Redesigning a minibinder for a Nocardia DUF7691 protein

The target is a DUF7691 domain-containing protein from Nocardia, and the sequence used here may be just one domain of it. Its binding site is largely helical, with contributions from loops and strands, and mixes aromatic and greasy side chains with acidic ones.

Target sequence: MNGFVRVCLTDIDRVFGSIGSRDEELLERIVVRHRDDFVADAAERAAGEVGEFDAVRMLLLEDPGTYRWADAHNSAFETIMGMFDGRWLVDVEHGRLEQIGEGFASLGVDAIYANDLTCGTPWANEDCRQAWWQWRAATPEQRAEVEPEVLVAIDEWMRWLHEAASTSHLGLLGALWWG

The binder is a 70-residue miniprotein with three helices.

Starting design: SKYERWFKFFFHAPISDLDKEKLIEWAKMLGVDVDEDDSVDEIKEKLAKFIKKKFDEFIKRQEAYEKEKK

The two are predicted to dock like this:
């Protein structure tokens, strides 16, 4: 049980748009907001080790695929997402996410799949809207086929999808975490 | 495009440093058929192909939504 998915509600387009964008204005805003954190992190790093500031700079200013991934890049990605009002919803293990996904399918929800999030594919705004309507249309017979504990979990996930669907630019994004 | 940059980011990032055991676990999570005797590079190629396919399908679905809205 080593891997989980960190699921966030965020502006998918802005997050995707920032990676490799060379947006120096965004970088400056991040530095202003996080200067003390970056200084503290740098003080703890060994010489030559990639720090969190370095990692943020790489994610924004360098082409993806040209640098080696370090632990600091995980923190840097979360920092970037936070600049777009990203909100962490849940850390979910694979087996649990699969269980919830099977529940979605039993309820007739096919606009989204559990393994989208483990593949880095978002549930974009329209996906969330379609899934929410599909869930709303589920029959008592379909609900009866899902374990009650899973139904309760699905209700919580559907509140998150409804929140995303209520705003024209929000969606859900998963980040895989092994650690 | 921003989607292509994201795909490169996502695949390059954690996949590039995962050991074989974790790559096999991820493949199993996704339903990607891998052999434990496959090399690390072979497993990564299978994962990349599957994830790219998922991403292409996502893009096509968003385009279809836009056509319906007009």

Every structure and outcome here is computed, and none has been measured in the lab. In each round, a script makes changes to the template, meaning the best design so far, and the variant is compared with it.

Round 1. Should I worry that K2I, H12Y and A13P might wreck binding? Prediction: yes, it gets far worse. All three sit in helix 1. In the template, K2 forms a salt bridge with target D13, H12 hydrogen-bonds to the backbone of target Y67, and A13 rests on target W69. The variant finds no reliable way to sit on the target, so there are no new contacts to inspect and no single culprit. The template stays.

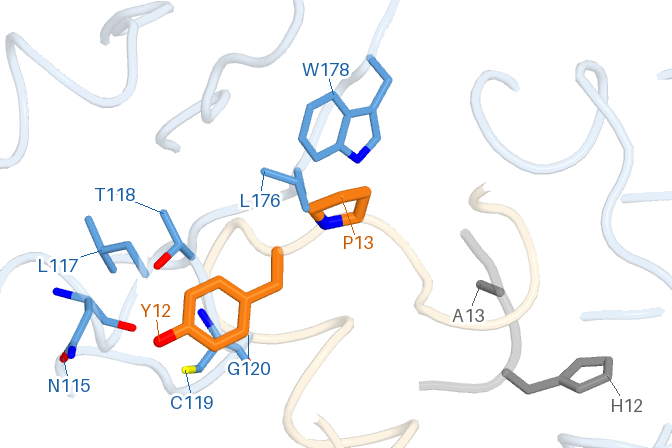
H12Y and A13P, laid onto the template's pose with target T118, C119, L176 and W178 drawn; old side chains are gray, new ones orange and target residues blue. Throughout, dashed lines are the polar contacts of just the one model drawn; the description keeps to bonds found in a majority of the models.

Round 2. Before I order R5Q with K22Y, do they hurt binding? Prediction: no, they are essentially neutral. In helix 1, R5 hydrogen-bonds to the backbone of target G17 and I19, while the shorter glutamine only grazes that area. In helix 2, position 22 trades target W178 for M1. Neither original contact seems indispensable, but a tie leaves the template in place.

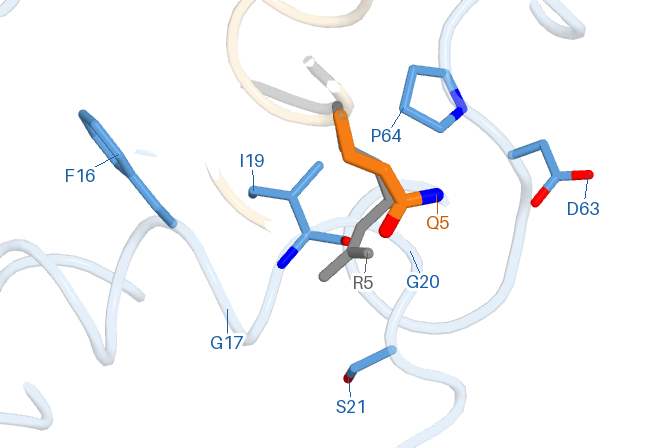
R5Q with target G17, I19, G20 and P64.

Round 3. Would a variant with K8I, F10R and L30F outcompete the template? Prediction: probably not; they look evenly matched. I8 settles against target P64, which lysine hardly reached. F10 lay on target C119 and G120, whereas R10 only brushes W69, F77 and their neighbors. At the end of helix 2, F30 keeps leucine's hold on target T118 and C119. Small gains and losses may cancel, and nothing is kept.

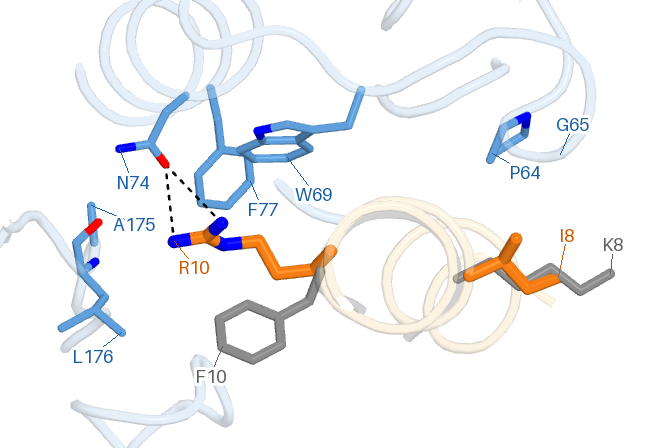
F10R and K8I with target P64, W69, N74 and F77.

Round 4. Could R5S, A13G and Y65E damage binding? Prediction: yes, it worsens. S5 loses arginine's backbone hydrogen bonds, and G13 scarcely reaches target W69. In helix 3, Y65 lay along target E126, D127 and Q130 and hydrogen-bonded to D127. Glutamate instead puts a negative charge beside D127, and binder Q62 loses its own bond to that residue. Repulsion is a plausible cause, though glycine may also loosen helix 1. The template stands.

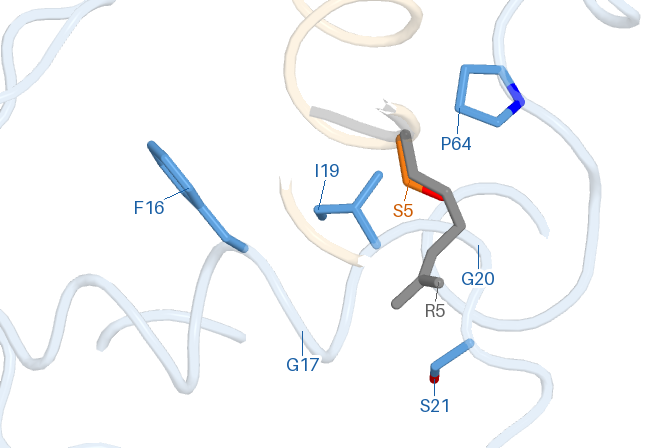
R5S with target G17, I19, G20 and P64.

Round 5. Is there a cost to ordering K2A with K54R? Prediction: no, binding is about the same. A2 gives up the salt bridge to target D13 but still touches F16. In helix 3, R54 loses the hydrogen bond to target N115, retains the salt bridge to D116 and reaches Y113. The bridge from position 2 looks dispensable, while arginine preserves the charge at 54. Neither change is adopted.

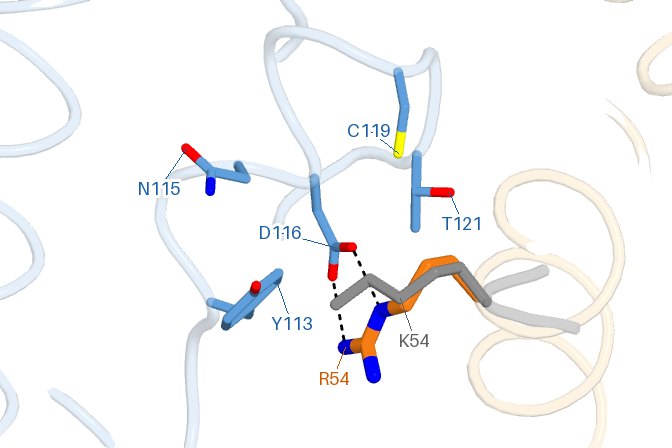
K54R with target Y113, N115, D116 and C119.

Round 6. Would K22R, F55S and Y65S beat the template? Prediction: no, they would likely lose. R22 leaves target W178, and S55 cannot reach target F16 as phenylalanine did. S65 hydrogen-bonds to target E126 but gives up tyrosine's broad contact, and binder K54 loses its bond to target N115. Stripping two aromatic rings from helix 3 probably costs packing, though their shares cannot be separated. The template is unchanged.

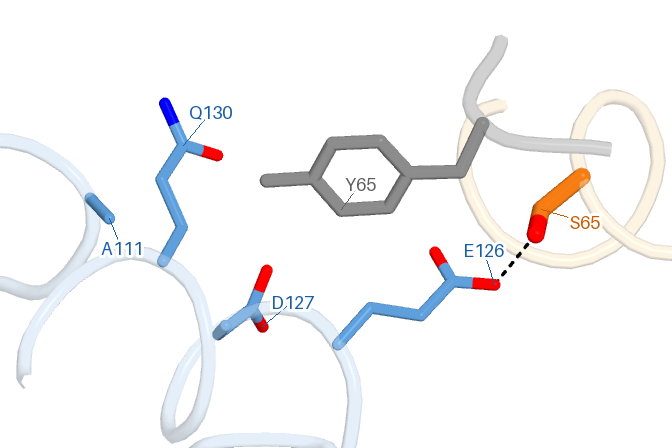
Y65S with target E126, D127 and Q130.

Round 7. Should P14F and E25S make me nervous? Prediction: no, they should enhance binding. At position 14 in helix 1, proline only skimmed target W69, whereas phenylalanine presses against it. In helix 2, E25 leaned on target W178; the small serine hydrogen-bonds to both W178 and the backbone of target M1. Added aromatic packing and a closer polar fit could each help. Both changes enter the template.

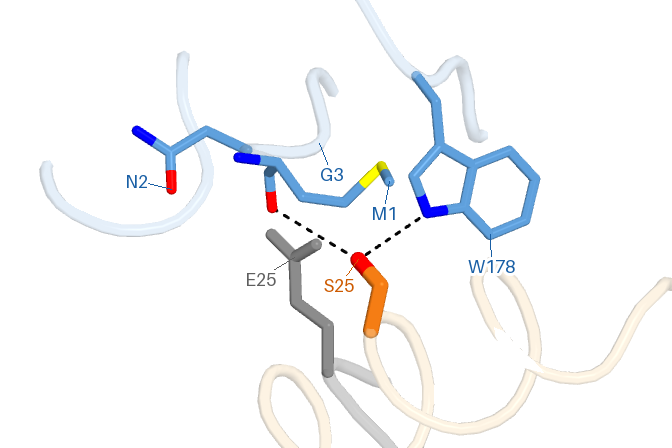
E25S with target M1, G3 and W178.

Round 8. If W6F, A13P and D17N go on the order sheet, does binding suffer? Prediction: no, it improves. F6 keeps tryptophan's contacts with target F16 and F77 but loses I19. P13 stays on target W69. So does N17, which gives up aspartate's salt bridge to target R68 and its bond to the W69 backbone. Binder K2 and F55 regain target F16, but the contacts do not clearly explain the gain. All three changes carry forward, and A13P, also part of round 1, is evidently tolerable in this setting.

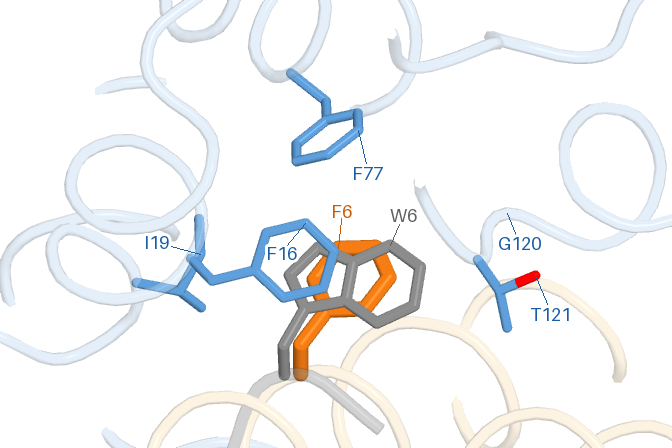
W6F with target F16, I19 and F77.

Round 9. Can F9Y with E21Y outcompete the new template? Prediction: probably not; it is a draw. F9 touches target I19, L59, D63 and P64, while tyrosine retains only P64, perhaps because its hydroxyl suits that greasy patch less well. In helix 2, Y21 stays against target M1 and adds a hydrogen bond to its backbone. The effects may offset, and the template stays.

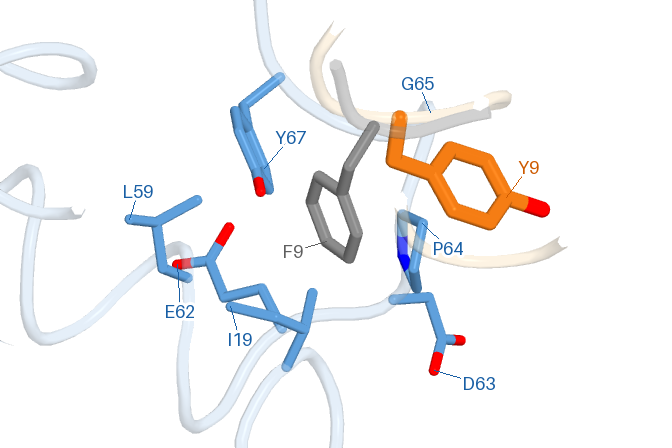
F9Y with target I19, L59, D63 and P64.

Round 10. Might K8R, F9I and F11M spoil binding? Prediction: no, they should strengthen it. K8 made only glancing contact with target P64, but R8 forms a salt bridge with target E62. I9 holds target I19 and L59 without a ring and also touches E62. M11 grazes target C119 and G120, where phenylalanine had no stable partner. Binder F6 now reaches target I19, and binder F10 reaches target L59. The new charge pair and tighter helix 1 packing are plausible reasons, and all three changes join the template.

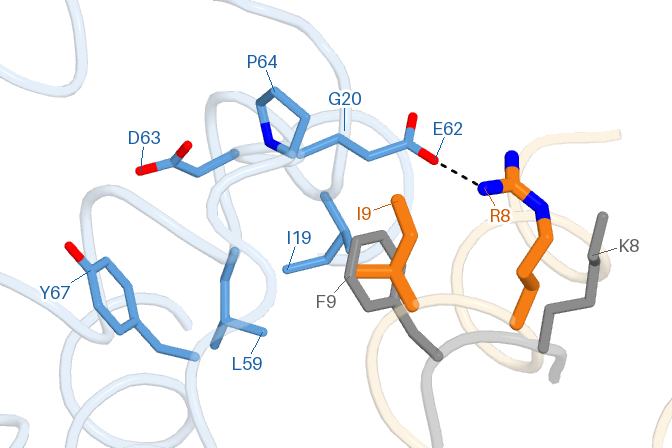
F9I and K8R with target I19, L59, E62 and P64.

Round 11. Before ordering F6H, N17S and K69L, should I expect harm? Prediction: no, they are roughly neutral. Histidine's ring still meets target F16 and F77, though not I19, and S17 stays on target W69. At the end of helix 3, L69 drops lysine's salt bridge to target E126, but also its unfavorable closeness to target R129. Binder R8 loses its bridge to target E62, which suggests that pair is not essential. These changes are set aside.

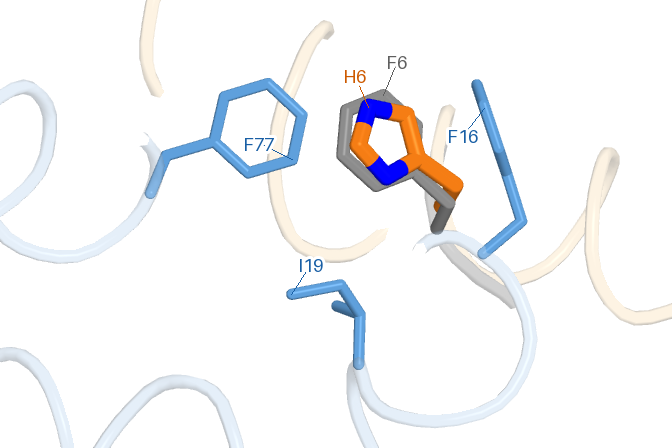
F6H with target F16, I19 and F77.

Round 12. Would F6R, F58N and K69V win against the template? Prediction: no, they would lose badly. R6 leaves target I19 and F77 and forms a salt bridge with target D13. In helix 3, N58 touches target T121 instead of P122 and A124, and V69 has no lasting contact. The binder shifts, pulling its K2 and Y3 off target F16. Since losing K69 was tolerated in round 11, suspicion falls on putting a charge at 6 or removing the ring at 58. The template holds.

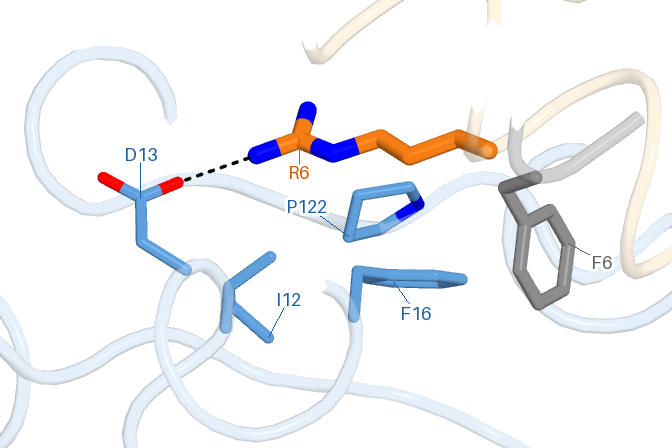
F6R with target I12, D13, F16 and P122, with the old binder laid onto the new pose.

Round 13. Are K2P, R61K and Y65R cause for concern? Prediction: no, they seem to leave binding alone. P2 keeps only target F16. In helix 3, K61 preserves the salt bridge to target D127, and R65 adds another while lying against E126. Unlike glutamate or serine, arginine at 65 offers both reach and a complementary charge, which may let it stand in for tyrosine. The template is retained.

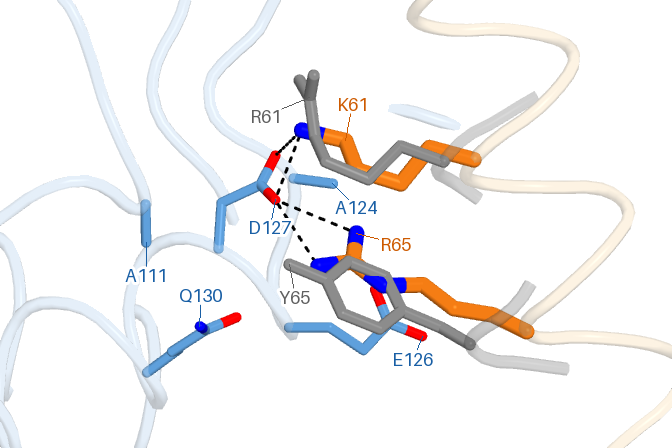
Y65R and R61K with target E126, D127 and Q130.

Round 14. Would I hurt binding by ordering K2P with F10V? Prediction: no, there is little difference. P2 again gives up target D13. F10 now sits against target L59, H73 and F77, and the smaller valine touches W69 instead. Binder M11 picks up target G120 and L176, so nearby adjustments may compensate. Neither change is carried forward.

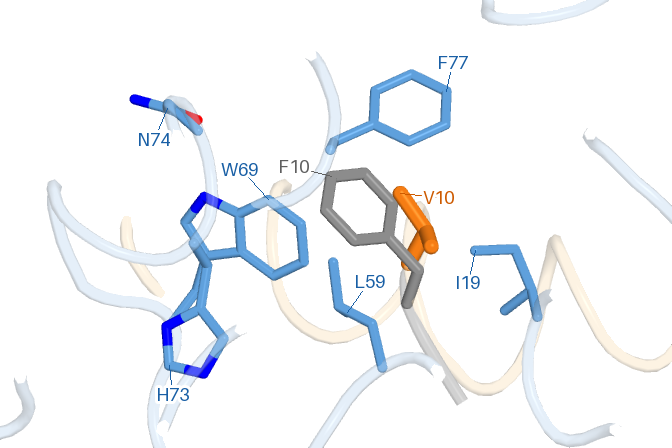
F10V with target L59, W69, H73 and F77.

Round 15. Could F10L, L30F and K54E outdo the template? Prediction: no, they fall far behind. No dependable pose emerges, so only the old contacts offer clues. Position 10 has accepted arginine and valine, and L30F was part of a tie in round 3. That points toward K54E, which puts a negative charge where lysine paired with target D116, although the change is never tested alone. The template stays.

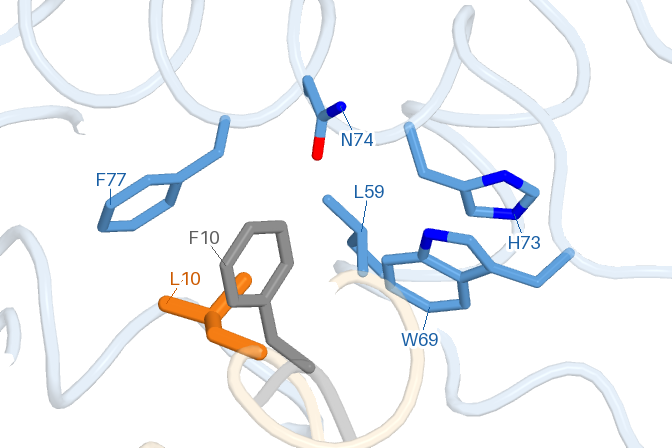
F10L, laid onto the template's pose with target L59, H73 and F77.

Round 16. Do F6V and F10H put binding at risk? Prediction: no, it appears unaffected. V6 keeps target F16 and I19 but falls short of F77. H10 preserves phenylalanine's packing on target L59, H73 and F77 and adds hydrogen bonds to H73. Both positions seem to accept some variety, but neither change is kept.

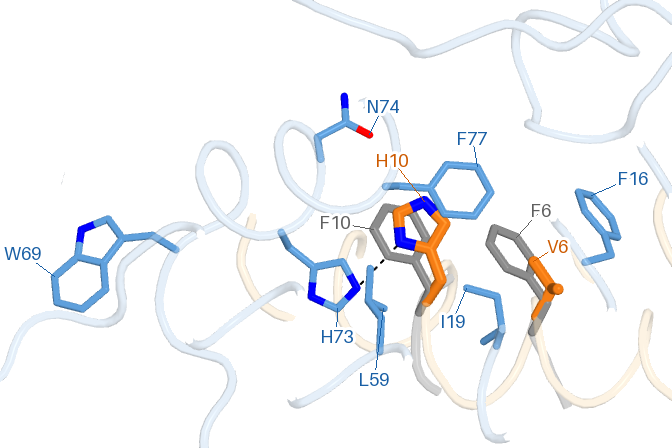
F10H and F6V with target F16, I19, H73 and F77.

Round 17. If I order F14L with K54H, does binding pay a price? Prediction: no, it is essentially even. F14, which in this template lies against target N74 and W178, gives way to a leucine on target W69. H54 replaces the salt bridge to target D116 with a hydrogen bond and stays on C119. A polar partner for D116 may be enough without a full positive charge. The template remains.

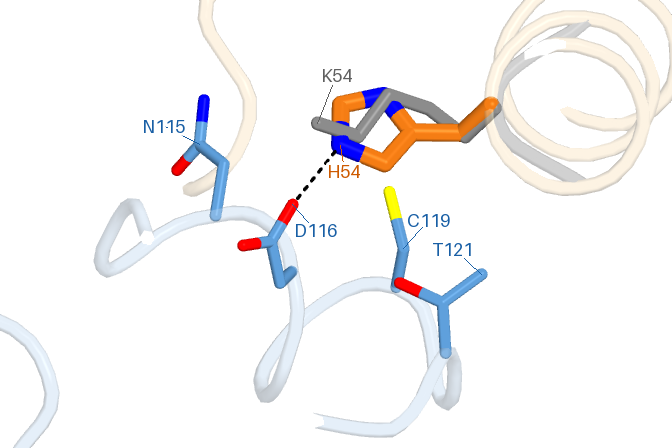
K54H with target N115, D116, C119 and T121.

The best design overall comes from round 10 and carries W6F, K8R, F9I, F11M, A13P, P14F, D17N and E25S. It is predicted to bind far better than the starting design, and its modelled interface is a confident one.

Final design: SKYERFFRIFMHPFISNLDKEKLISWAKMLGVDVDEDDSVDEIKEKLAKFIKKKFDEFIKRQEAYEKEKK

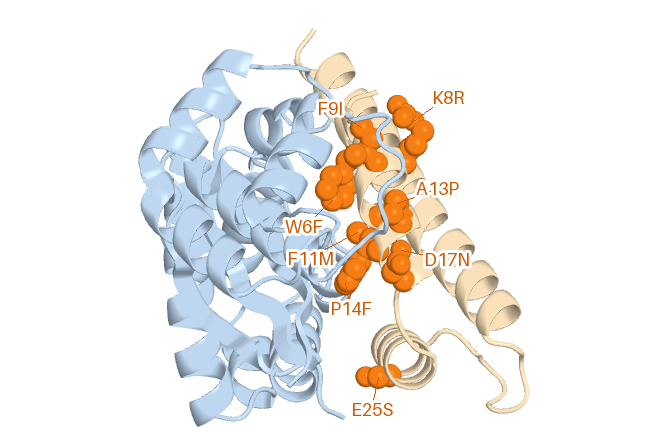
The whole final complex, with the target pale blue, the binder pale orange and side chains that differ from the start shown as orange spheres.

What does this target want from a binder? In helix 1, the predictions favor compact hydrophobic side chains at 6 and 9, against target F16, I19, L59 and F77. Phenylalanine and isoleucine fill those places in the best design, and valine or histidine is tolerated at 6. Position 10 is more permissive, while 14 suits phenylalanine or leucine. Arginine at 8 can pair with target E62, but that bridge and the one from binder K2 both look optional.

In helix 2, the models favor serine at 25 for hydrogen bonds to target M1 and W178. Binder W26 and M29 cover target L176 and W178 in the final design, though neither is ever varied. In helix 3, the predictions favor a positive or hydrogen-bonding side chain at 54 for target D116, aromatic rings at 55 and 58, a positive charge at 61, and tyrosine or arginine at 65 for target D127.

The changes to avoid are those that put acids at 54 or 65, arginine at 6, or small polar residues in place of the helix 3 rings. Each appears only alongside other changes, so these cautions are inferences from the predictions.